Nanobody design against a Bacillaceae glutaredoxin domain-containing protein

The nanobody covers a surface made of loops around the target's CPAC motif and a neighboring helix, where hydrophobic side chains and exposed backbone lie among charged residues.

Target sequence: MKKNYGVTVFTMPHCPACINLKKWLIKENITFTEKDIIKDLKAQKEFEDLSLKYTPTIFIENGEETHKFIGAPIKELEKILLSESSSK

Starting nanobody: QVQLQESGGGLVQAGGSLRLSCAASGSISGIVRTGWYRQAPGKEREQVAGITSDGETLYADSVKGRFTISRDNDTVYLQMNSLKPEDTAVYYCAAFSVQYGPPIRILMYWGQGTQVTVSS

This is the structural model for those sequences.
Amino acid sequence: MKKNYGVTVFTMPHCPACINLKKWLIKENITFTEKDIIKDLKAQKEFEDLSLKYTPTIFIENGEETHKFIGAPIKELEKILLSESSSK
Amino acid sequence: QVQLQESGGGLVQAGGSLRLSCAASGSISGIVRTGWYRQAPGKEREQVAGITSDGETLYADSVKGRFTISRDNDTVYLQMNSLKPEDTAVYYCAAFSVQYGPPIRILMYWGQGTQVTVSS
Repeated sequence: MKKNYGVTVFTMPHCPACINLKKWLIKENITFTEKDIIKDLKAQKEFEDLSLKYTPTIFIENGEETHKFIGAPIKELEKILLSESSSK
Repeated sequence: QVQLQESGGGLVQAGGSLRLSCAASGSISGIVRTGWYRQAPGKEREQVAGITSDGETLYADSVKGRFTISRDNDTVYLQMNSLKPEDTAVYYCAAFSVQYGPPIRILMYWGQGTQVTVSS
């Protein structure tokens, strides 16, 4: 079954992990919102207000759950965004 | 040890101009953006302008067309024209630097602030 999550990624320019993460999200056809903390004033303010300190920082939410990851932990993201049903 | 120092604040009549300066007392490695922030009494600090290491400039809507950020070597400037009483605030210079690694850590350095007061 499809997973219905909102994905938000805080990024910056010249960030290899940000590039790798975005390439993976695109490859898997995962829609996401990119918030560039260097080139977007509103993104920078949100980053500060949330007391974030790292890029990339990823939020995955569905209205009831919020998952936060720092870096590009593809294996963990697969478990949430691409997981099979738990019928086994 | 790196410190940022603002100068150029003061009292000015509405419609007037001021030019703020921000200089670092030493080297900060990995600066990716320098910006100007302001905080009026009882309000949250807000960013009004930024300049990236590659020279792109960014402005809050409230100051677009009136304020201009620029950089000359290690000194960052904020030219403030057509000043309004609502521009009254303490203005801070801040720099974003990075420590590279997976992930990249963001560090901010702040100046002490300079008062800008715009009388009507």

All structures and outcomes here come from computational prediction, not from measurement. Numbering is sequential rather than by an antibody scheme. Mutations are always in the binder, and target residues are labelled as such. Each mutant is built on the current lead, initially the starting nanobody.

The first mutant is L58Y+I104L. L58 in CDR2 rests against target K39 and L41, while I104 in CDR3 touches target M12 and C15 and makes a backbone hydrogen bond to target T55. With these in place, the binder is predicted to fall far below the current lead. L104 keeps its contacts, but Y58 loses target L41, suggesting that tyrosine fits poorly.

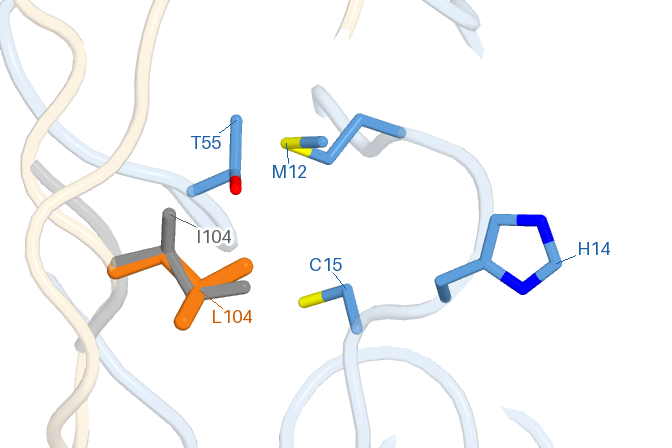
I104L near target M12, C15 and T55, with the old side chain gray, the new one orange and the target blue. In every panel, a dashed line is a polar contact in that particular model; a bond that most other predictions lack is treated as absent in the text.

L58F+I106Y pairs position 58 with CDR3's I106, which nestles against target I37, F47 and K53 and bonds to the backbone of the last. This binder is expected to stick far worse than the current lead. No reliable pose emerges, though tyrosine may be too large for the site at 106.

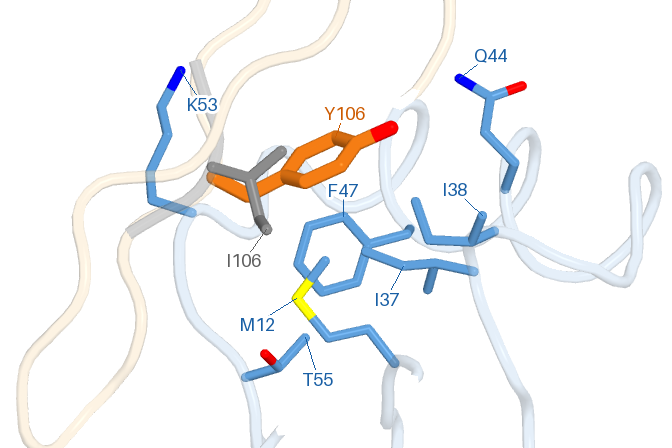
I106Y near target I37, F47 and K53.

R33L+F96R+I106E also replaces CDR1's R33, lying against target I38 and Q44, and CDR3's F96, against target Q44. The combination greatly impairs predicted binding. The pose is again uncertain; putting a charge into the greasy site at 106 is one plausible cause.

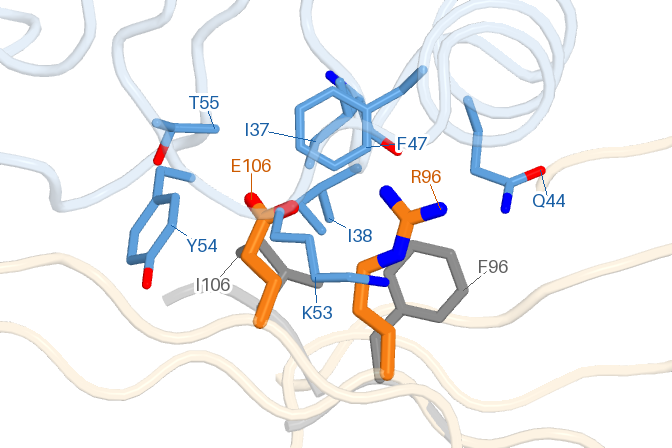
F96R and I106E, laid onto the earlier design's pose, near target I37, Q44 and F47.

In V32F+T52Y, CDR1's V32 contacts target I38, which CDR2's T52 only grazes. The complex is predicted to form less readily. F32 adds target M12 and Y52 gains nothing, while E56 loses its salt bridge to target K39 and other contacts slip. The rings may shift the binder.

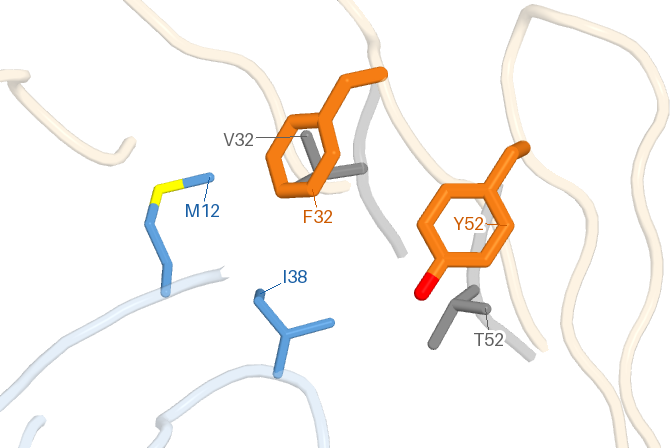
V32F and T52Y near target M12 and I38.

L58V+I104L revisits the leucine on target K39 and L41 and the isoleucine on target M12 and C15. The modelled binder underperforms the current lead. V58 reaches only target L41, and L104 keeps its contacts. The deficit is smaller than with L58Y+I104L, so valine appears less costly than tyrosine.

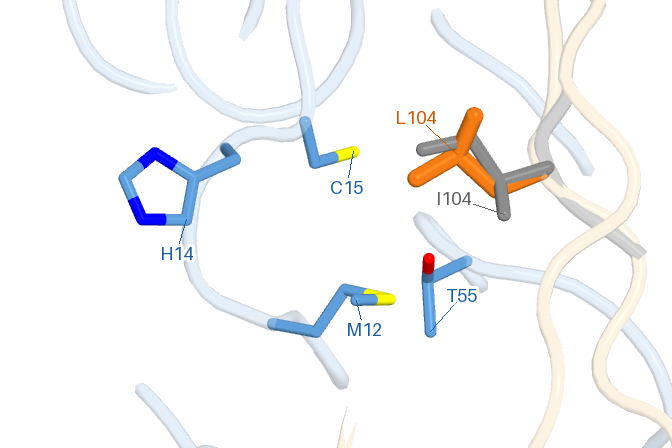
I104L near target M12, H14, C15 and T55.

V32Y+Y100H changes the valine on target I38 and a CDR3 tyrosine that brushes target H14. This binder is expected to stick about as well as the current lead. Y32 trades target I38 for M12 and H14, H100 has no stable contact, and framework Y37 loses its hydrogen bond to target Q44. Gains and losses may cancel.

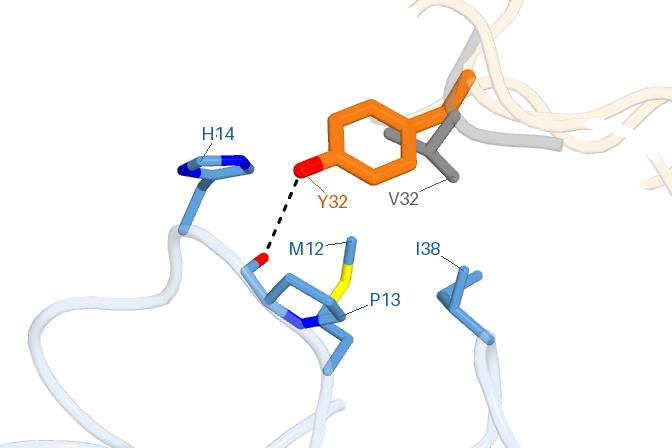
V32Y near target M12, H14 and I38.

F96A+V98H+R105L alters CDR3 residues touching target Q44, M12 and Y54, respectively. Predicted binding hardly moves. A96 loses contact, H98 stays on target M12, and L105 covers target K53 and Y54. The ring at 96 seems dispensable in this combination.

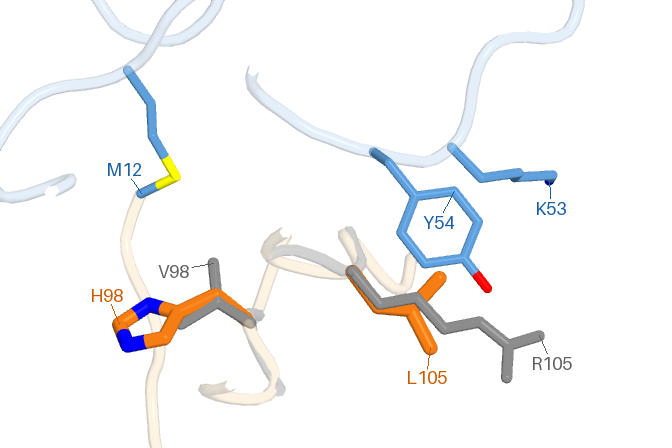
R105L and V98H near target M12, K53 and Y54.

P102Y+I104S replaces a CDR3 proline with no lasting contact and the isoleucine on target M12 and C15. The complex is predicted to form more readily, and this mutant becomes the current lead. Y102 lies on target P16 and A17, S104 keeps target C15 and the backbone bond, and Y100 settles onto target H14, C15 and P16. The smaller serine may make room for the tyrosines to cover this loop, though neither mutation is tested alone.

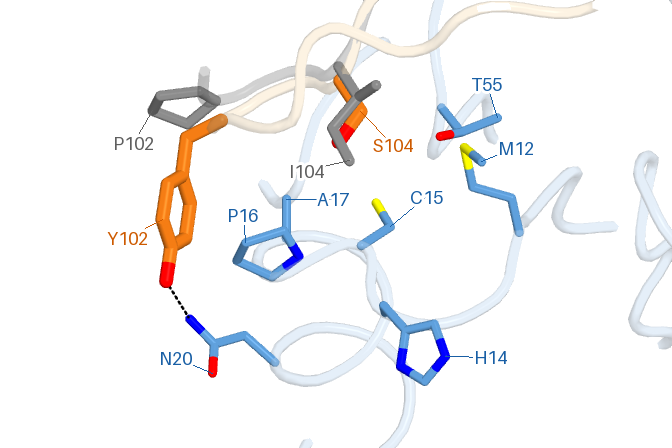
I104S and P102Y near target C15, P16, A17 and T55.

V32W+S104Q+I106Y enlarges V32, now on target M12 and I38, S104 on target C15, and I106 on target M12, I37, F47 and K53. The modelled binder underperforms the current lead. W32 swaps target I38 for H14, Y106 touches fewer residues, and Y100 leaves the target loop. The backbone bonds survive, so side-chain crowding is a likely cause.

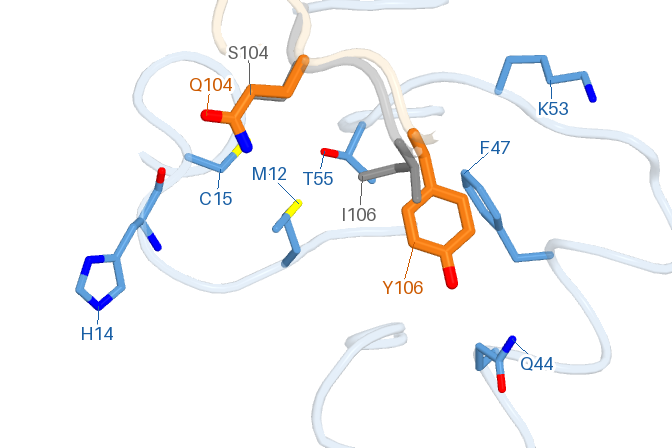
I106Y and S104Q near target C15, F47, K53 and T55.

L58W+P103M+M108H changes L58, on target K39 and L41, and CDR3's P103, on target Y54 and I70, and M108, on target E48. This binder is expected to stick far worse than the current lead. H108 hydrogen-bonds to target E48, but W58 loses target K39, M103 trades target Y54 for G71, and salt bridges to target K39 and K45 vanish. Bulk at 58 or the loss of proline's rigidity could be responsible.

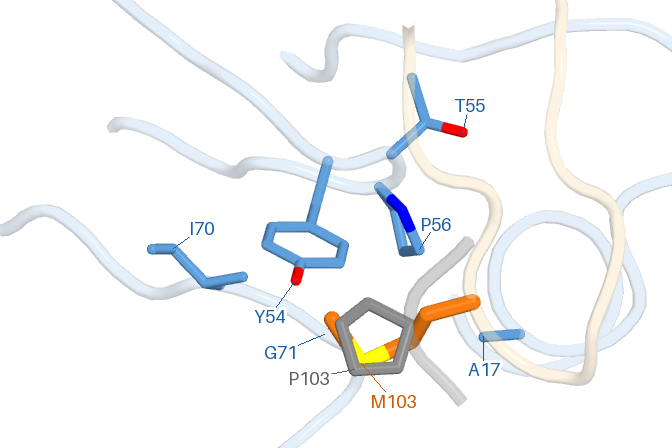
P103M near target Y54, I70 and G71.

Y100R+S104Y+R105E replaces the tyrosine on target H14, C15 and P16, the serine on target C15, and the arginine on target Y54. Together they impair predicted binding. Y104 gains target M12, P16 and a hydrogen bond to the target H14 backbone, and E105 keeps its contact. However, R100 only skims the loop and Y102 loses target P16, suggesting that a ring at 104 cannot replace the earlier arrangement.

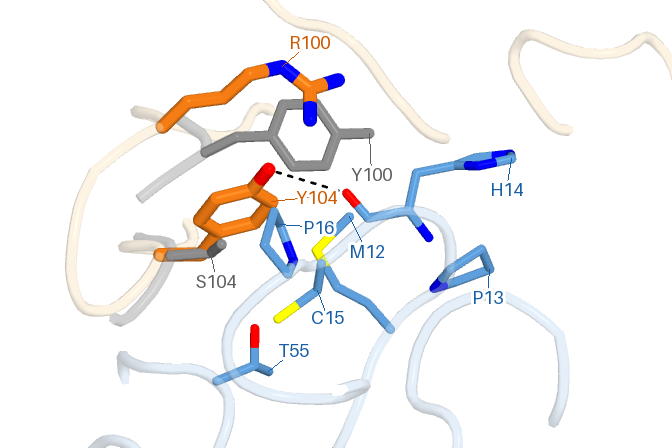
S104Y and Y100R near target M12, H14, C15 and P16.

F96R+Y100D puts charges in place of the rings on target Q44 and on the target H14–P16 loop. The complex is predicted to form less readily. R96 makes a salt bridge with target E48, but M108 loses that residue and D100 disengages. Uncovering the loop probably outweighs the new charge pair.

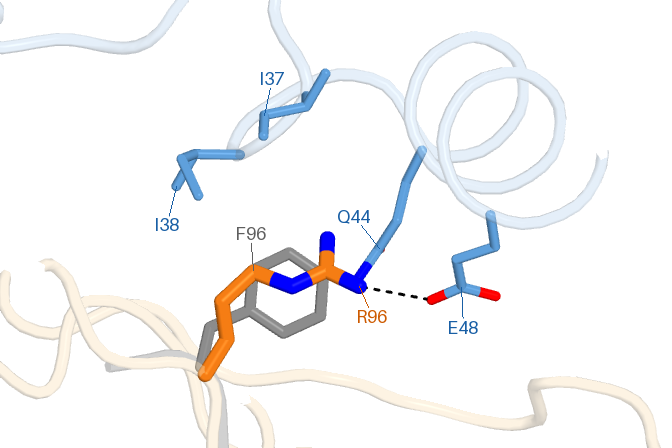
F96R near target Q44 and E48.

F96L+M108K changes the residues lying on target Q44 and E48. With these in place, the binder is predicted to outperform the current lead and takes its place. L96 only grazes target I38 and Q44, and Y37 loses its hydrogen bond, but K108 adds a salt bridge to target E48. That pairing plausibly helps, although its effect is not isolated.

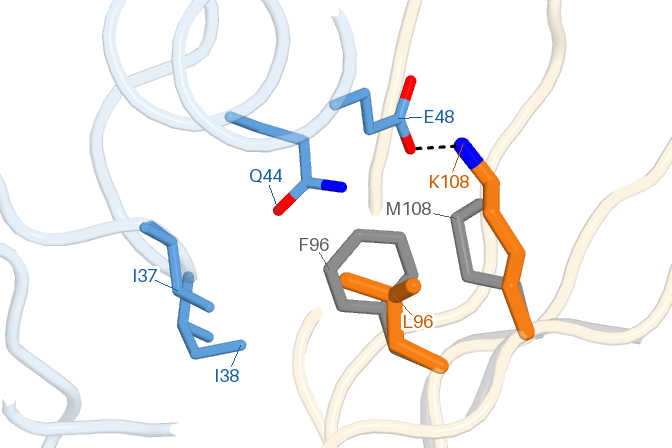
F96L and M108K near target I38, Q44 and E48.

In I28T+R33K+D54E, CDR1's I28 and CDR2's D54 have no steady partner, while R33 touches target Q44 and hydrogen-bonds to the target I38 backbone. This binder is expected to stick better and becomes the current lead. T28 remains free, K33 keeps the backbone bond and adds a hydrogen bond to target Q44, and the longer E54 bonds to target H14. Y37 regains target Q44. These bonds may outweigh the lost salt bridges to target K39 and K45.

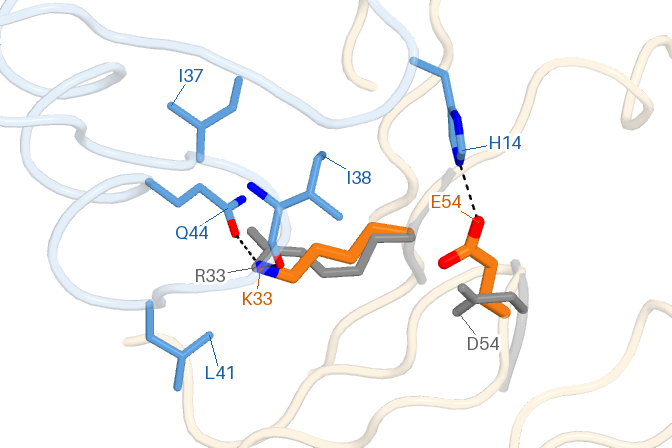
R33K and D54E near target H14, I38 and Q44.

L58F+Y59R+Y100H alters L58 on target K39 and L41, CDR2's Y59 at the edge of target L41, and Y100 on target M12 and H14–P16. Predicted binding is about unchanged. F58 keeps both partners, R59 has none, and H100 only brushes target H14. The contacts do not explain why losing so much coverage costs so little.

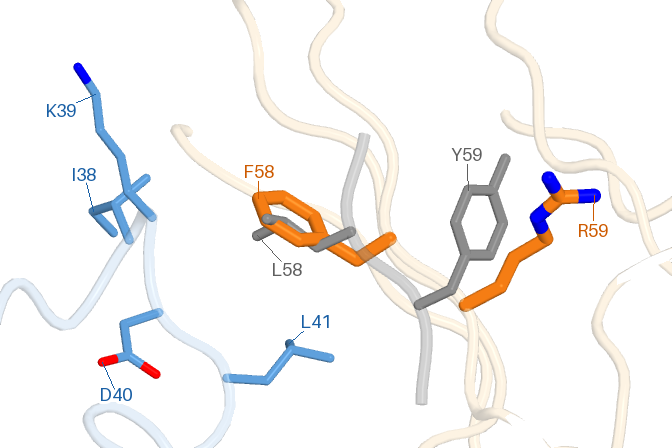
L58F and Y59R near target K39 and L41.

E56R+S104T changes a CDR2 glutamate against target K39 and the serine on target C15. The complex is predicted to form about as readily. T104 preserves serine's contacts, and R56 still touches target K39 despite their like charges. With the salt bridge already gone, charge here seems to matter little.

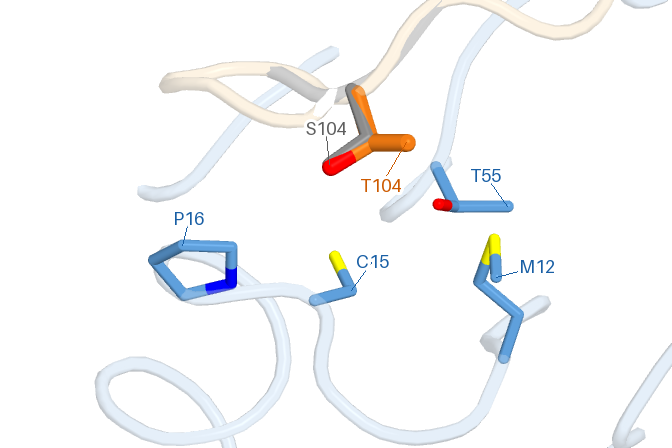
S104T near target C15, P16 and T55.

L58Y+L96F+Y102L changes residues on target K39 and L41, Q44, and P16 and A17, respectively. The modelled binder underperforms the current lead. All keep their partners and F96 adds target E48, but Y100 loses target C15 and P16. Y102 may help position its neighbor, though the other mutations could also contribute.

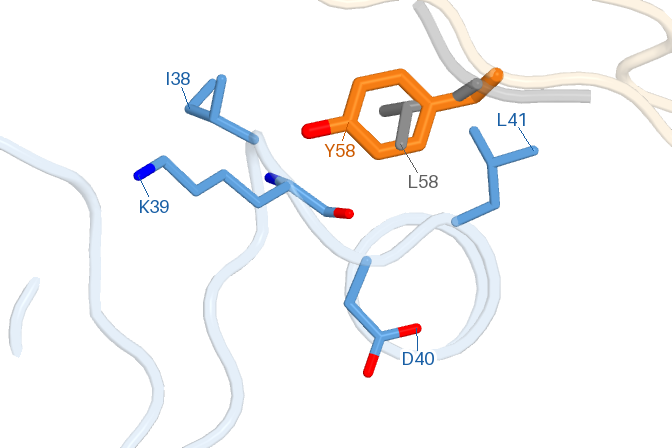
L58Y near target K39 and L41.

The best design carries I28T+R33K+D54E+F96L+P102Y+I104S+M108K. It is predicted to bind far better than the start, with a confidently modelled interface.

Final nanobody: QVQLQESGGGLVQAGGSLRLSCAASGSTSGIVKTGWYRQAPGKEREQVAGITSEGETLYADSVKGRFTISRDNDTVYLQMNSLKPEDTAVYYCAALSVQYGYPSRILKYWGQGTQVTVSS

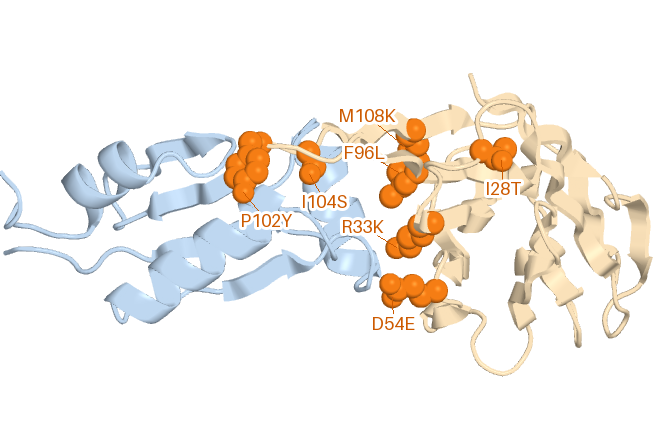
The final complex, with the target pale blue, the binder pale orange and side chains that differ from the start as orange spheres.

For this target, the predictions favor a CDR3 anchored by backbone bonds from 104 and 106 to target T55 and K53. They favor small serine or threonine at 104, isoleucine at 106 against target I37 and F47, and proline at 103 against target Y54 and I70. Tyrosines at 100 and 102 cover target H14–A17, though histidine at 100 appears tolerable. On the polar side, they favor lysine at 108 for target E48, lysine at 33 for target I38 and Q44 with leucine nearby at 96, and glutamate at 54 for target H14. Leucine at 58, or possibly phenylalanine, suits target K39 and L41. They disfavor tyrosine or tryptophan at 58, large residues at 104, charge at 100, and tyrosine or glutamate at 106, although each was seen only alongside other mutations.